Target, a DUF7666 domain-containing protein from Actinomycetes: MAVHLHSARVTLTGGVVIDVTGLDLTDPQTWVDYTGAEVIDDRVVLYKAVDDELRAGHSYRLTAYPVGEDVTAPDWRDDHGCGYGLHASPHPHQALAHYGDAKRMLRVTVPLADLRPIPGGTAKAKAATVHVLDEVSLDGEPLSGVR

Starting design, a 75-residue minibinder: QGVTIRLTYEDKDTGDTLDLEIILTEDRQKIIYKSDDFKVTVNAIIFPSGFVYALIEVENKNGEISTLEVFYRLQ

The predicted pose of the binder on its target:
């Protein structure tokens, strides 16, 4: 059992404890290197958990993520804070931790330079615009007959 | 099948300690533990492959949140 500790004010005992507070997880390259997110042609591949209608977000403002399209946040703020952008996670398990009731999973892509990681161990990043690459299974595997 | 995560947690700001025992019984599970000293929120995923991920947020009595990511593989 490995535990990544994202706080300097805490001492943990149990499993293999990895203190990651020394990493600048607002830096896109550091975040990619740490999380193991896939990079293809300077674009980061991320996972977005969505409902049965390919939507996600606050219940009063759901955003649609149609496959093959670019999606732009209506309320972009260029910072590293939660909100004000389109959020996605480096792996499907982290996306599901943020949206446990999700029914479907999408891969989205973001240029590395446009990525805004959210620090503090939240396992997510935001961007102003994402490209919706394809749909995958909830554990991130290709759907049958799809690559 | 059940998965147990055991951690001993000490907050350096408050001096409070917590023996955390998290029992996961479902594929996707949210658990909230509350005491006088801590609020713990657990969001956990168990995949059919036996991979386990838990995002754990521990709020101390001063409202400060510490985040833990737990990675586990069932044998």
């Amino acid at each position: 059992m490995a535990v990544h500790l994202h706080s300097a004010r805490v001492t943990l005992t149990g499993g293999v404890v990895i203190d990651v507070t020394g990493l600048d997880l607002t830096d896109p390259q550091t975040w990619v290197d740490y999380t193991g997110a896939e990079v293809i042609d300077d674009r980061v591949v991320l996972y977005k958990a969505v409902d049965d209608e390919l939507r996600a977000g606050h219940s009063y403002r759901l955003t649609a993520y149609p496959v093959g399209e670019d999606v732009t946040a209506p309320d972009w703020r260029d910072d590293h804070g939660c909100g004000y952008g389109l959020h996605a996670s480096p792996h499907p398990h982290q996306a599901l931790a943020h949206y446990g009731d999700a029914k479907r999973m999408l891969r989205v892509t973001v240029p590395l330079a446009d990525l805004r990681p959210i620090p503090g161990g939240t396992a997510k990043a935001k961007a102003a615009t994402v490209h919706v690459l394809d749909e995958v299974s909830l554990d991130g595997e290709p759907l049958s007959g799809v690559r | 099948q059940g998965v147990t995560i055991r951690l001993t947690y000490e907050d350096k700001d408050t001096g409070d300690t917590l023996d955390l025992e998290i029992i996961l019984t479902e594929d996707r599970q949210k658990i909230i533990y509350k005491s006088d000293d801590f609020k713990v929120t657990v969001n956990a995923i168990i995949f059919p492959s036996g991979f386990v991920y838990a995002l754990i947020e521990v709020e101390n009595k001063n409202g400060e949140i510490s985040t833990l990511e737990v990675f586990y593989r069932l044998q």

The site combined strands near the target's N-terminus with a helical patch. Binder strand 1 made backbone hydrogen bonds with target Thr11 and Thr13, and strand 6 did the same with Ala2, His4 and His6. Binder strands 4 and 5 laid side chains against the helical residues His93, Gln94, Leu96 and Ala97. All structures and binding effects described here were predicted by computation, and none was measured in an experiment.

## Mutant 1: Arg6Gln, Phe47Ile, Leu55Ala

With Arg6Gln, Phe47Ile and Leu55Ala, predicted affinity was lower than for the starting design. Phe47, on binder strand 4, had rested against target His93, Leu96 and Asp139, whereas isoleucine only grazed His93 and Asp139. Ala55 on strand 5 reached less of the target than leucine had, and position 6 on strand 1 stayed marginal. Reduced coverage of the helical patch may have mattered, but the three replacements could not be separated. The starting sequence remained the working design.

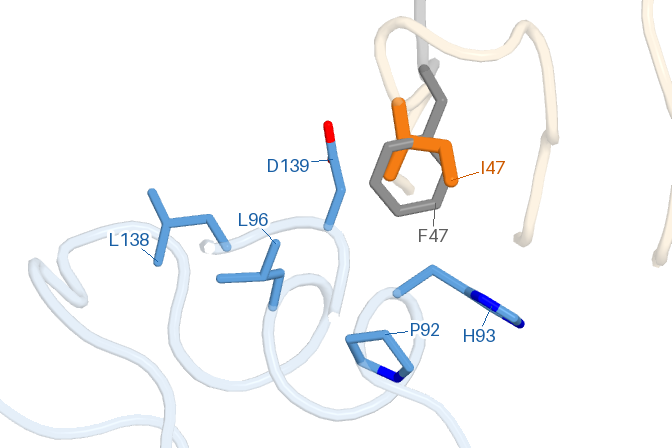
Phe47Ile near target His93, Leu96 and Asp139, with the old side chain gray, the new one orange and target residues blue. These views use one predicted model apiece and draw its polar contacts as dashes; only those that persist from model to model count as bonds in the text.

## Mutant 2: Pro48Lys

Pro48Lys was predicted to be harmless, though no improvement. Neither proline nor lysine at this binder loop position made lasting contact with the target, which probably explains the tolerance. Elsewhere, target Arg9 lost its salt bridge with binder Asp13 and gained a hydrogen bond to the backbone of binder Glu64. The working design kept its proline.

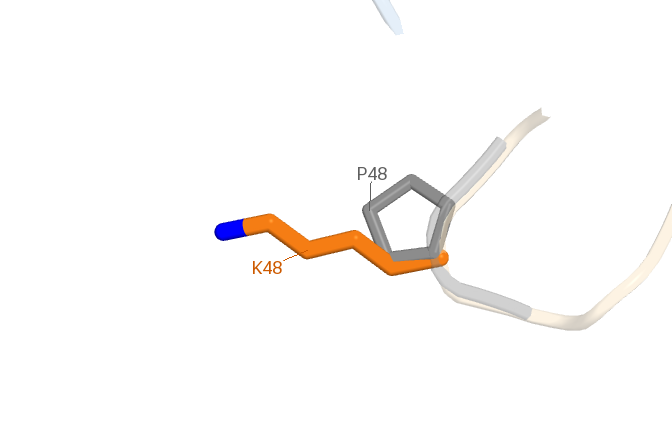
Pro48Lys, with no target residue near enough to be drawn.

## Mutant 3: Tyr53Ala

Tyr53Ala was predicted to destabilize the complex severely. The tyrosine, on binder strand 5, had covered target His93, Gln94 and Ala97, and without it the binder could not be placed reliably on the target. A methyl group cannot span the surface that an aromatic ring does, so this single replacement suggested that Tyr53 anchored the binder to the helical patch. Tyrosine was retained.

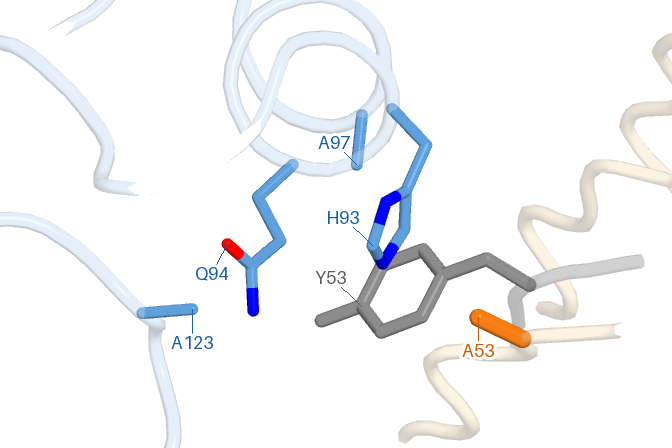
Tyr53Ala beside target His93, Gln94, Ala97 and Ala123.

## Mutant 4: Arg6Val, Phe71Met

The modelled interaction got weaker with Arg6Val and Phe71Met. On binder strand 6, Met71 preserved both the backbone pairing with target Ala2 and the contact with His4, while Val6 was as peripheral as arginine had been. The contacts therefore offered little explanation. A flat ring may suit His4 better than a flexible chain, but the cost could also have come from position 6. Neither replacement was kept.

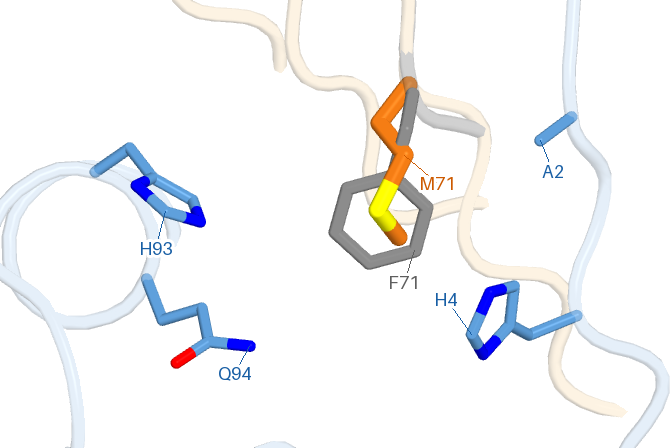
Phe71Met with target Ala2, His4, His93 and Gln94.

## Mutant 5: Ile45Val, Phe47Asp

Ile45Val with Phe47Asp left predicted affinity essentially unchanged. Asp47 gave up the ring's contacts with target His93 and Leu96 and only brushed Asp139, a residue of like charge. However, Val45 on the same strand touched His93 and Ala97 as well as the Leu96 that isoleucine had reached, and binder Pro48 met Asp139. These gains may have offset the loss, so the result did not show that aspartate alone would be tolerated. The working design stayed as it was.

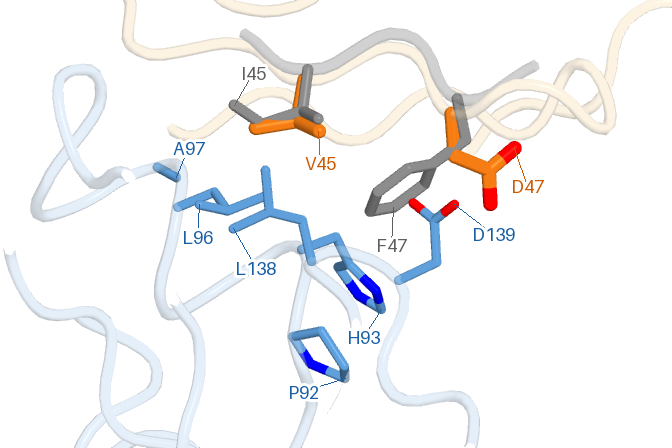
Ile45Val and Phe47Asp facing target His93, Leu96, Ala97 and Asp139.

## Mutant 6: Tyr9Ile, Phe51Ser, Glu69Tyr

The combination of Tyr9Ile, Phe51Ser and Glu69Tyr was predicted to be very harmful. No dependable binding arrangement emerged, so only the old contacts could be examined. Binder Tyr9 had lain against target Val10 and Leu12, and Phe51 against His93. Glu69 had paired with the His4 backbone and hydrogen-bonded to His6 and Gln94, linking the two parts of the site. Serine removed a ring and tyrosine displaced a compact hydrogen-bond acceptor, but no one replacement could be blamed. All were dropped.

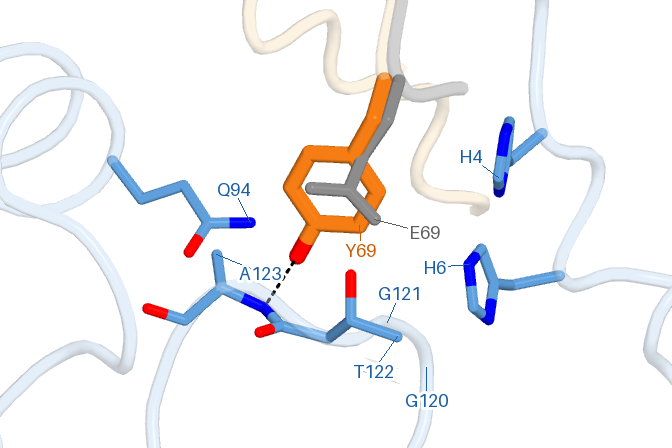
Glu69Tyr among target His4, His6, Gln94 and Gly120 to Ala123.

## Mutant 7: Tyr9Val, Thr67Val

Predicted affinity was much higher with Tyr9Val and Thr67Val. Val9, on binder strand 1, still reached target Val10 and Leu12 despite its smaller size. Val67, on strand 6, kept the backbone pairing with His6 and traded threonine's hydrogen bond to the Gly120 backbone for nonpolar contact with both Gly120 and Gly121. Binder Asp11 also came against target Arg9 and Val10, and Lys12 against Thr11.

Valine favors strand geometry, and it matches threonine's shape without a hydroxyl that must shed water on burial. Either property could have contributed, and the credit belonged to the pair. This mutant became the working design.

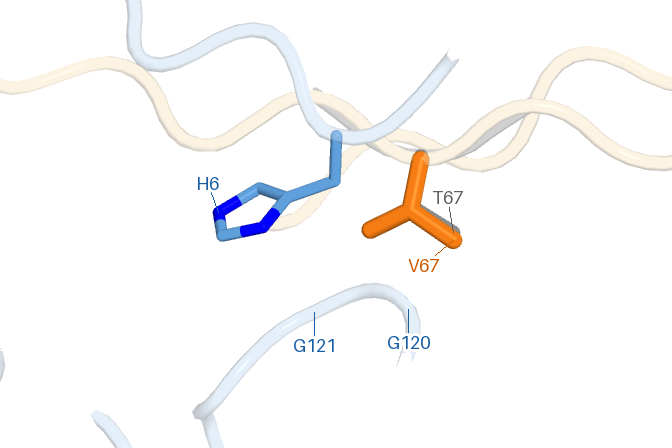
Thr67Val next to target His6, Gly120 and Gly121.

## Mutant 8: Phe51Ile, Phe71Ile

Phe51Ile and Phe71Ile together made the modelled interaction much weaker. Ile51, on binder strand 5, scarcely reached target His93, where phenylalanine had been well seated. Ile71 held its backbone pairing with Ala2 but lost the contact with His4. Both replacements took a ring away from a target histidine, suggesting that hydrophobicity was not enough without reach or a flat face. Their separate costs were unknown, and both phenylalanines stayed.

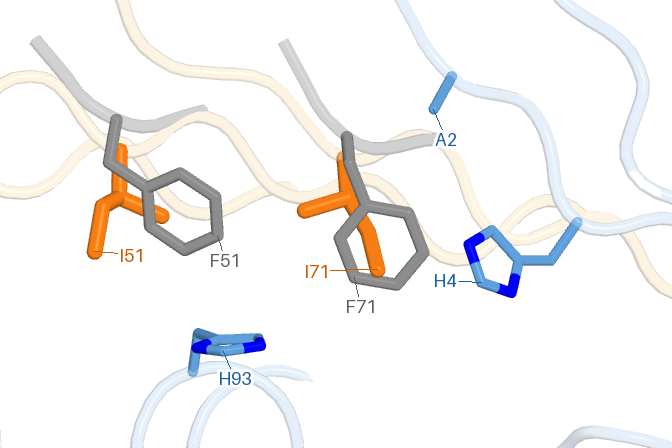
Phe51Ile and Phe71Ile with target Ala2, His4 and His93.

## Mutant 9: Phe51Trp

On its own, Phe51Trp was predicted to destabilize the complex. Tryptophan failed to hold phenylalanine's contact with target His93, and nearby binder Phe47 lost touch with Leu96. The larger ring system probably did not fit the same space. Along with the serine and isoleucine mutants, this pointed to a need for a particular size and shape at position 51, and the working design was left alone.

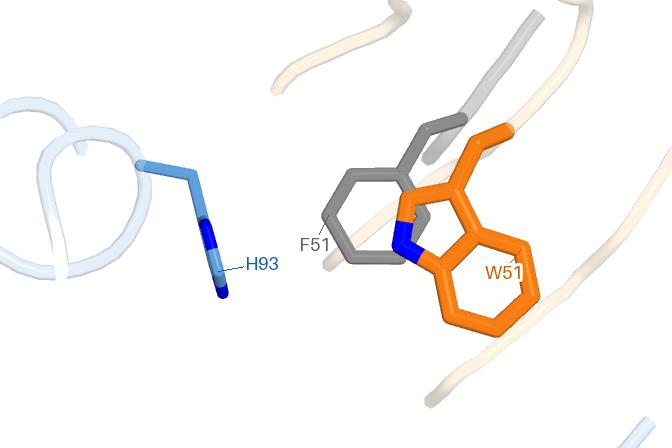
Phe51Trp alongside target His93.

## Mutant 10: Tyr72Glu

Tyr72Glu was predicted to be helpful. Like tyrosine, the glutamate on binder strand 6 lay against target Met1, and it added a hydrogen bond to that residue's backbone. The methylene groups could plausibly maintain the contact while the carboxylate served as an acceptor at the start of the target chain. Glu72 joined the two valines in the working design.

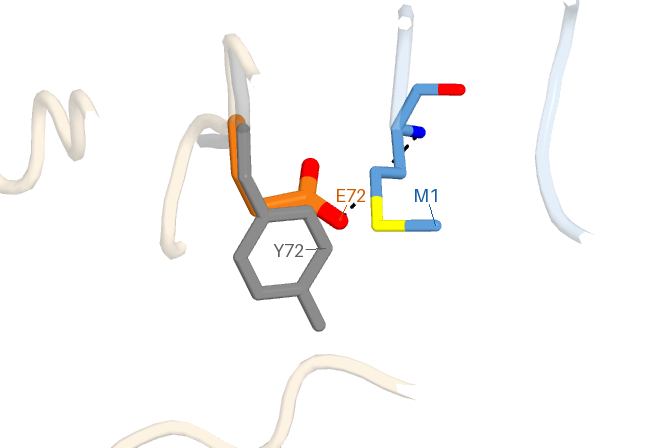
Tyr72Glu beside target Met1.

## Mutant 11: Arg28Ala, Ser66Pro

Predicted affinity fell sharply with Arg28Ala and Ser66Pro. Arg28, on binder strand 3, had touched target Leu96 and Gly100 and hydrogen-bonded to the backbones of Gly100 and Ala102. Alanine made no stable contact. On strand 6, Pro66 sat against Ser7 and Val10 but lost serine's hydrogen bonds to Ser7 and Arg9. Proline also lacks a backbone NH and tends to distort strands. Either replacement could have caused the drop, and neither was carried forward.

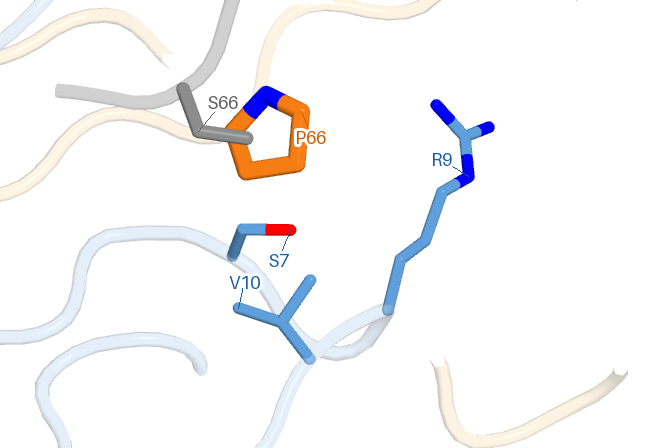
Ser66Pro near target Ser7, Arg9 and Val10.

## Mutant 12: Arg6Lys, Leu18Ile, Leu68Ile

The modelled interaction got stronger with Arg6Lys, Leu18Ile and Leu68Ile. Their own contacts did not explain why: Lys6 remained at the fringe, Ile18 on binder strand 2 stayed away from the target, and Ile68 met target Leu12 as leucine had. Binder Lys12 gained contact with target Ala8 and Val10, while Asp11 and Asp13 let go of Arg9, at the cost of the Asp13 salt bridge. Isoleucine's preference for strands might have steadied the binder's sheet. All three replacements entered the working design.

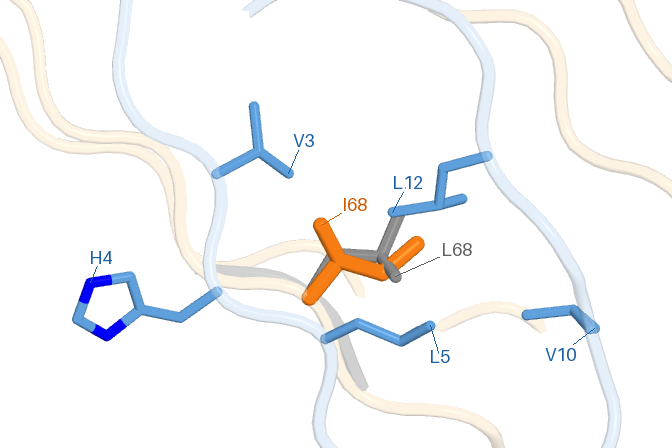
Leu68Ile with target Val3, Leu5, Val10 and Leu12.

## Mutant 13: Phe47Met, Pro48Lys, Leu55Tyr

Phe47Met, Pro48Lys and Leu55Tyr were together predicted to be strongly harmful. Met47 kept contact with target His93, Leu96 and Asp139 but missed Pro92, which phenylalanine reached in the working design. Lys48 only skimmed Asp139. Tyr55 left leucine's place at Ala97 for His98 and Ala123 and hydrogen-bonded to the Gly120 backbone. Meanwhile, binder Arg28 lost Leu96, Asn43 lost Ala97 and Val67 lost Gly121. The bulkier tyrosine may have gained its contacts at its neighbors' expense, although its effect was not isolated. The mutant was set aside.

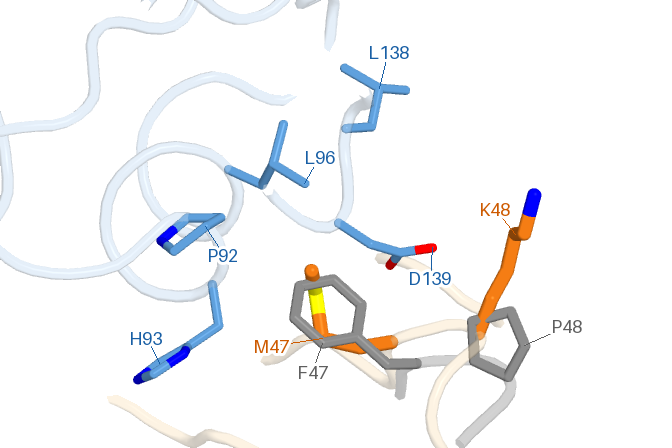
Phe47Met and Pro48Lys near target Pro92, His93, Leu96 and Asp139.

## Mutant 14: Thr25Ser, Ile45Val

Thr25Ser with Ile45Val made no appreciable difference to predicted affinity. Position 25 lay in a binder loop and engaged the target with neither side chain. Val45 touched target His93 and Leu96 just as isoleucine did, although binder Leu55 slipped off Ala97. These conservative replacements were not adopted.

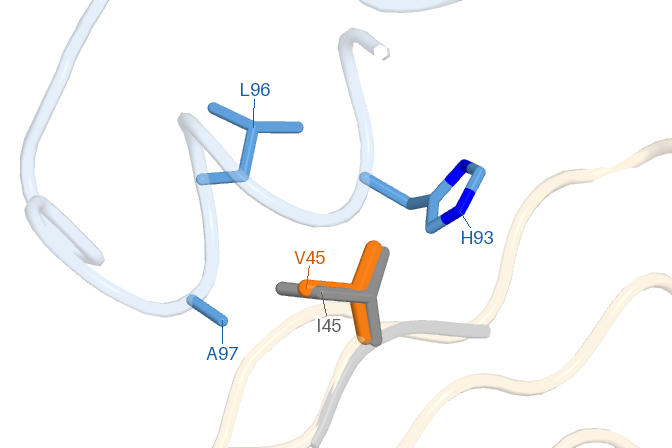
Ile45Val facing target His93, Leu96 and Ala97.

## Mutant 15: Ile45Val

Ile45Val alone was predicted to be harmless. The contacts with target His93 and Leu96 again survived, and binder Leu55 again lost Ala97. Isoleucine's extra carbon apparently added little here, and comparison with the previous mutant suggested that Thr25Ser was also neutral. The working design kept Ile45.

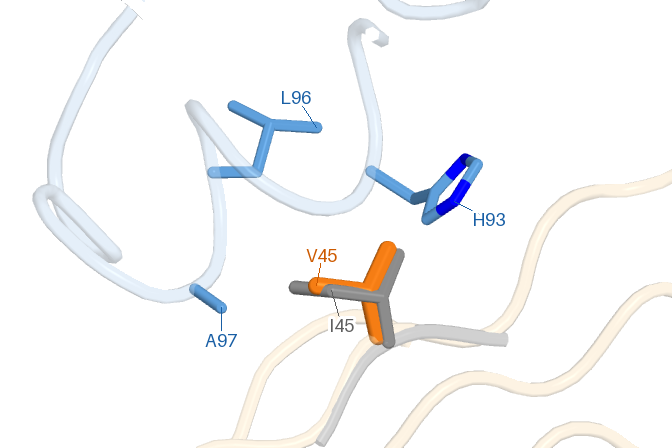
Ile45Val as a single replacement, with target His93, Leu96 and Ala97.

## Mutant 16: Phe47Met

With only Phe47Met, predicted affinity was lower. Methionine again reached target His93, Leu96 and Asp139 but not Pro92. Binder Arg28 lost Leu96, Leu55 lost Ala97 and Val67 lost Thr122, while Ile45 gained Ala97 and Pro48 gained Asp139. The ring seemed to fit this surface better, though the neutral Ile45Val and Phe47Asp pair showed that it was not indispensable in every setting. The penalty was milder than in mutant 13, implying that Pro48Lys, Leu55Tyr or both had added harm there. Phe47 stayed.

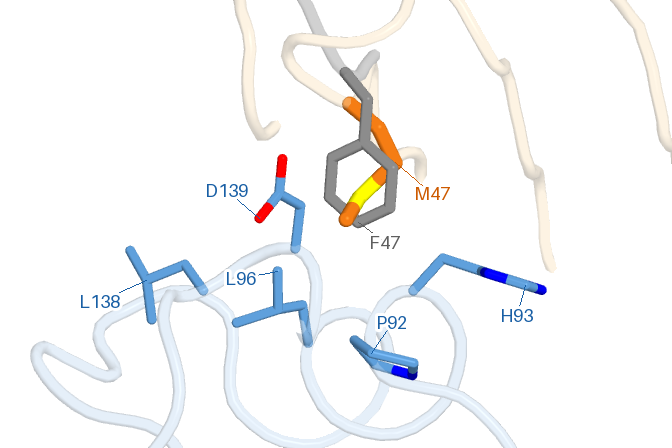
Phe47Met with target Pro92, His93, Leu96, Leu138 and Asp139.

## The final design

Mutant 12 was the best overall, carrying Arg6Lys, Tyr9Val, Leu18Ile, Thr67Val, Leu68Ile and Tyr72Glu. Its predicted affinity was much higher than that of the starting design, and its interface was modelled with confidence.

Final sequence: QGVTIKLTVEDKDTGDTIDLEIILTEDRQKIIYKSDDFKVTVNAIIFPSGFVYALIEVENKNGEISVIEVFERLQ

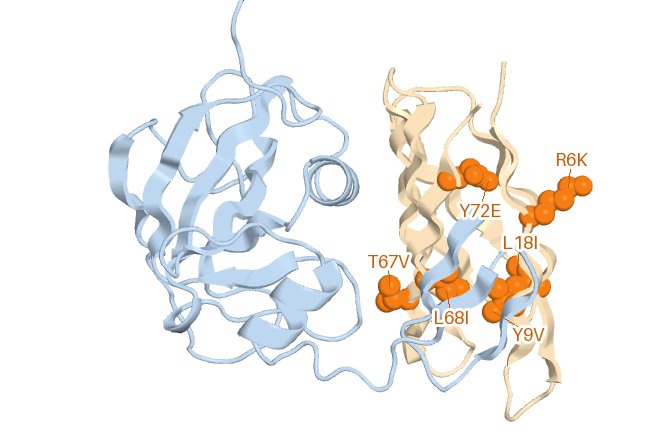
The final complex, with the target pale blue, the binder pale orange and side chains that differ from the start shown as orange spheres.

## What the target wants

The predictions favored a binder that paired strands 1 and 6 with the target's N-terminal strands and covered its helical patch with well-fitted rings. Single replacements supported binder Tyr53 over target His93, Gln94 and Ala97, Phe51 against His93, and Phe47 by Pro92 and Leu96. Position 45 accepted isoleucine or valine. Glutamate was preferred to tyrosine at 72, although its hydrogen bond to target Met1 was not seen in the final complex.

Evidence for the other positions came from combined replacements. It favored branched nonpolar side chains along the paired strands: Val9 and Ile68 by target Leu12, and Val67 by Gly120 and Gly121. It also supported keeping Phe71 against target His4, Leu55 at Ala97, and the hydrogen-bonding side chains of Arg28, Ser66 and Glu69.

The predictions argued against alanine at binder position 53, tryptophan at 51 and methionine at 47. Less directly, they discouraged smaller side chains at 51, nonaromatic ones at 71, tyrosine at 55 and proline within strand 6.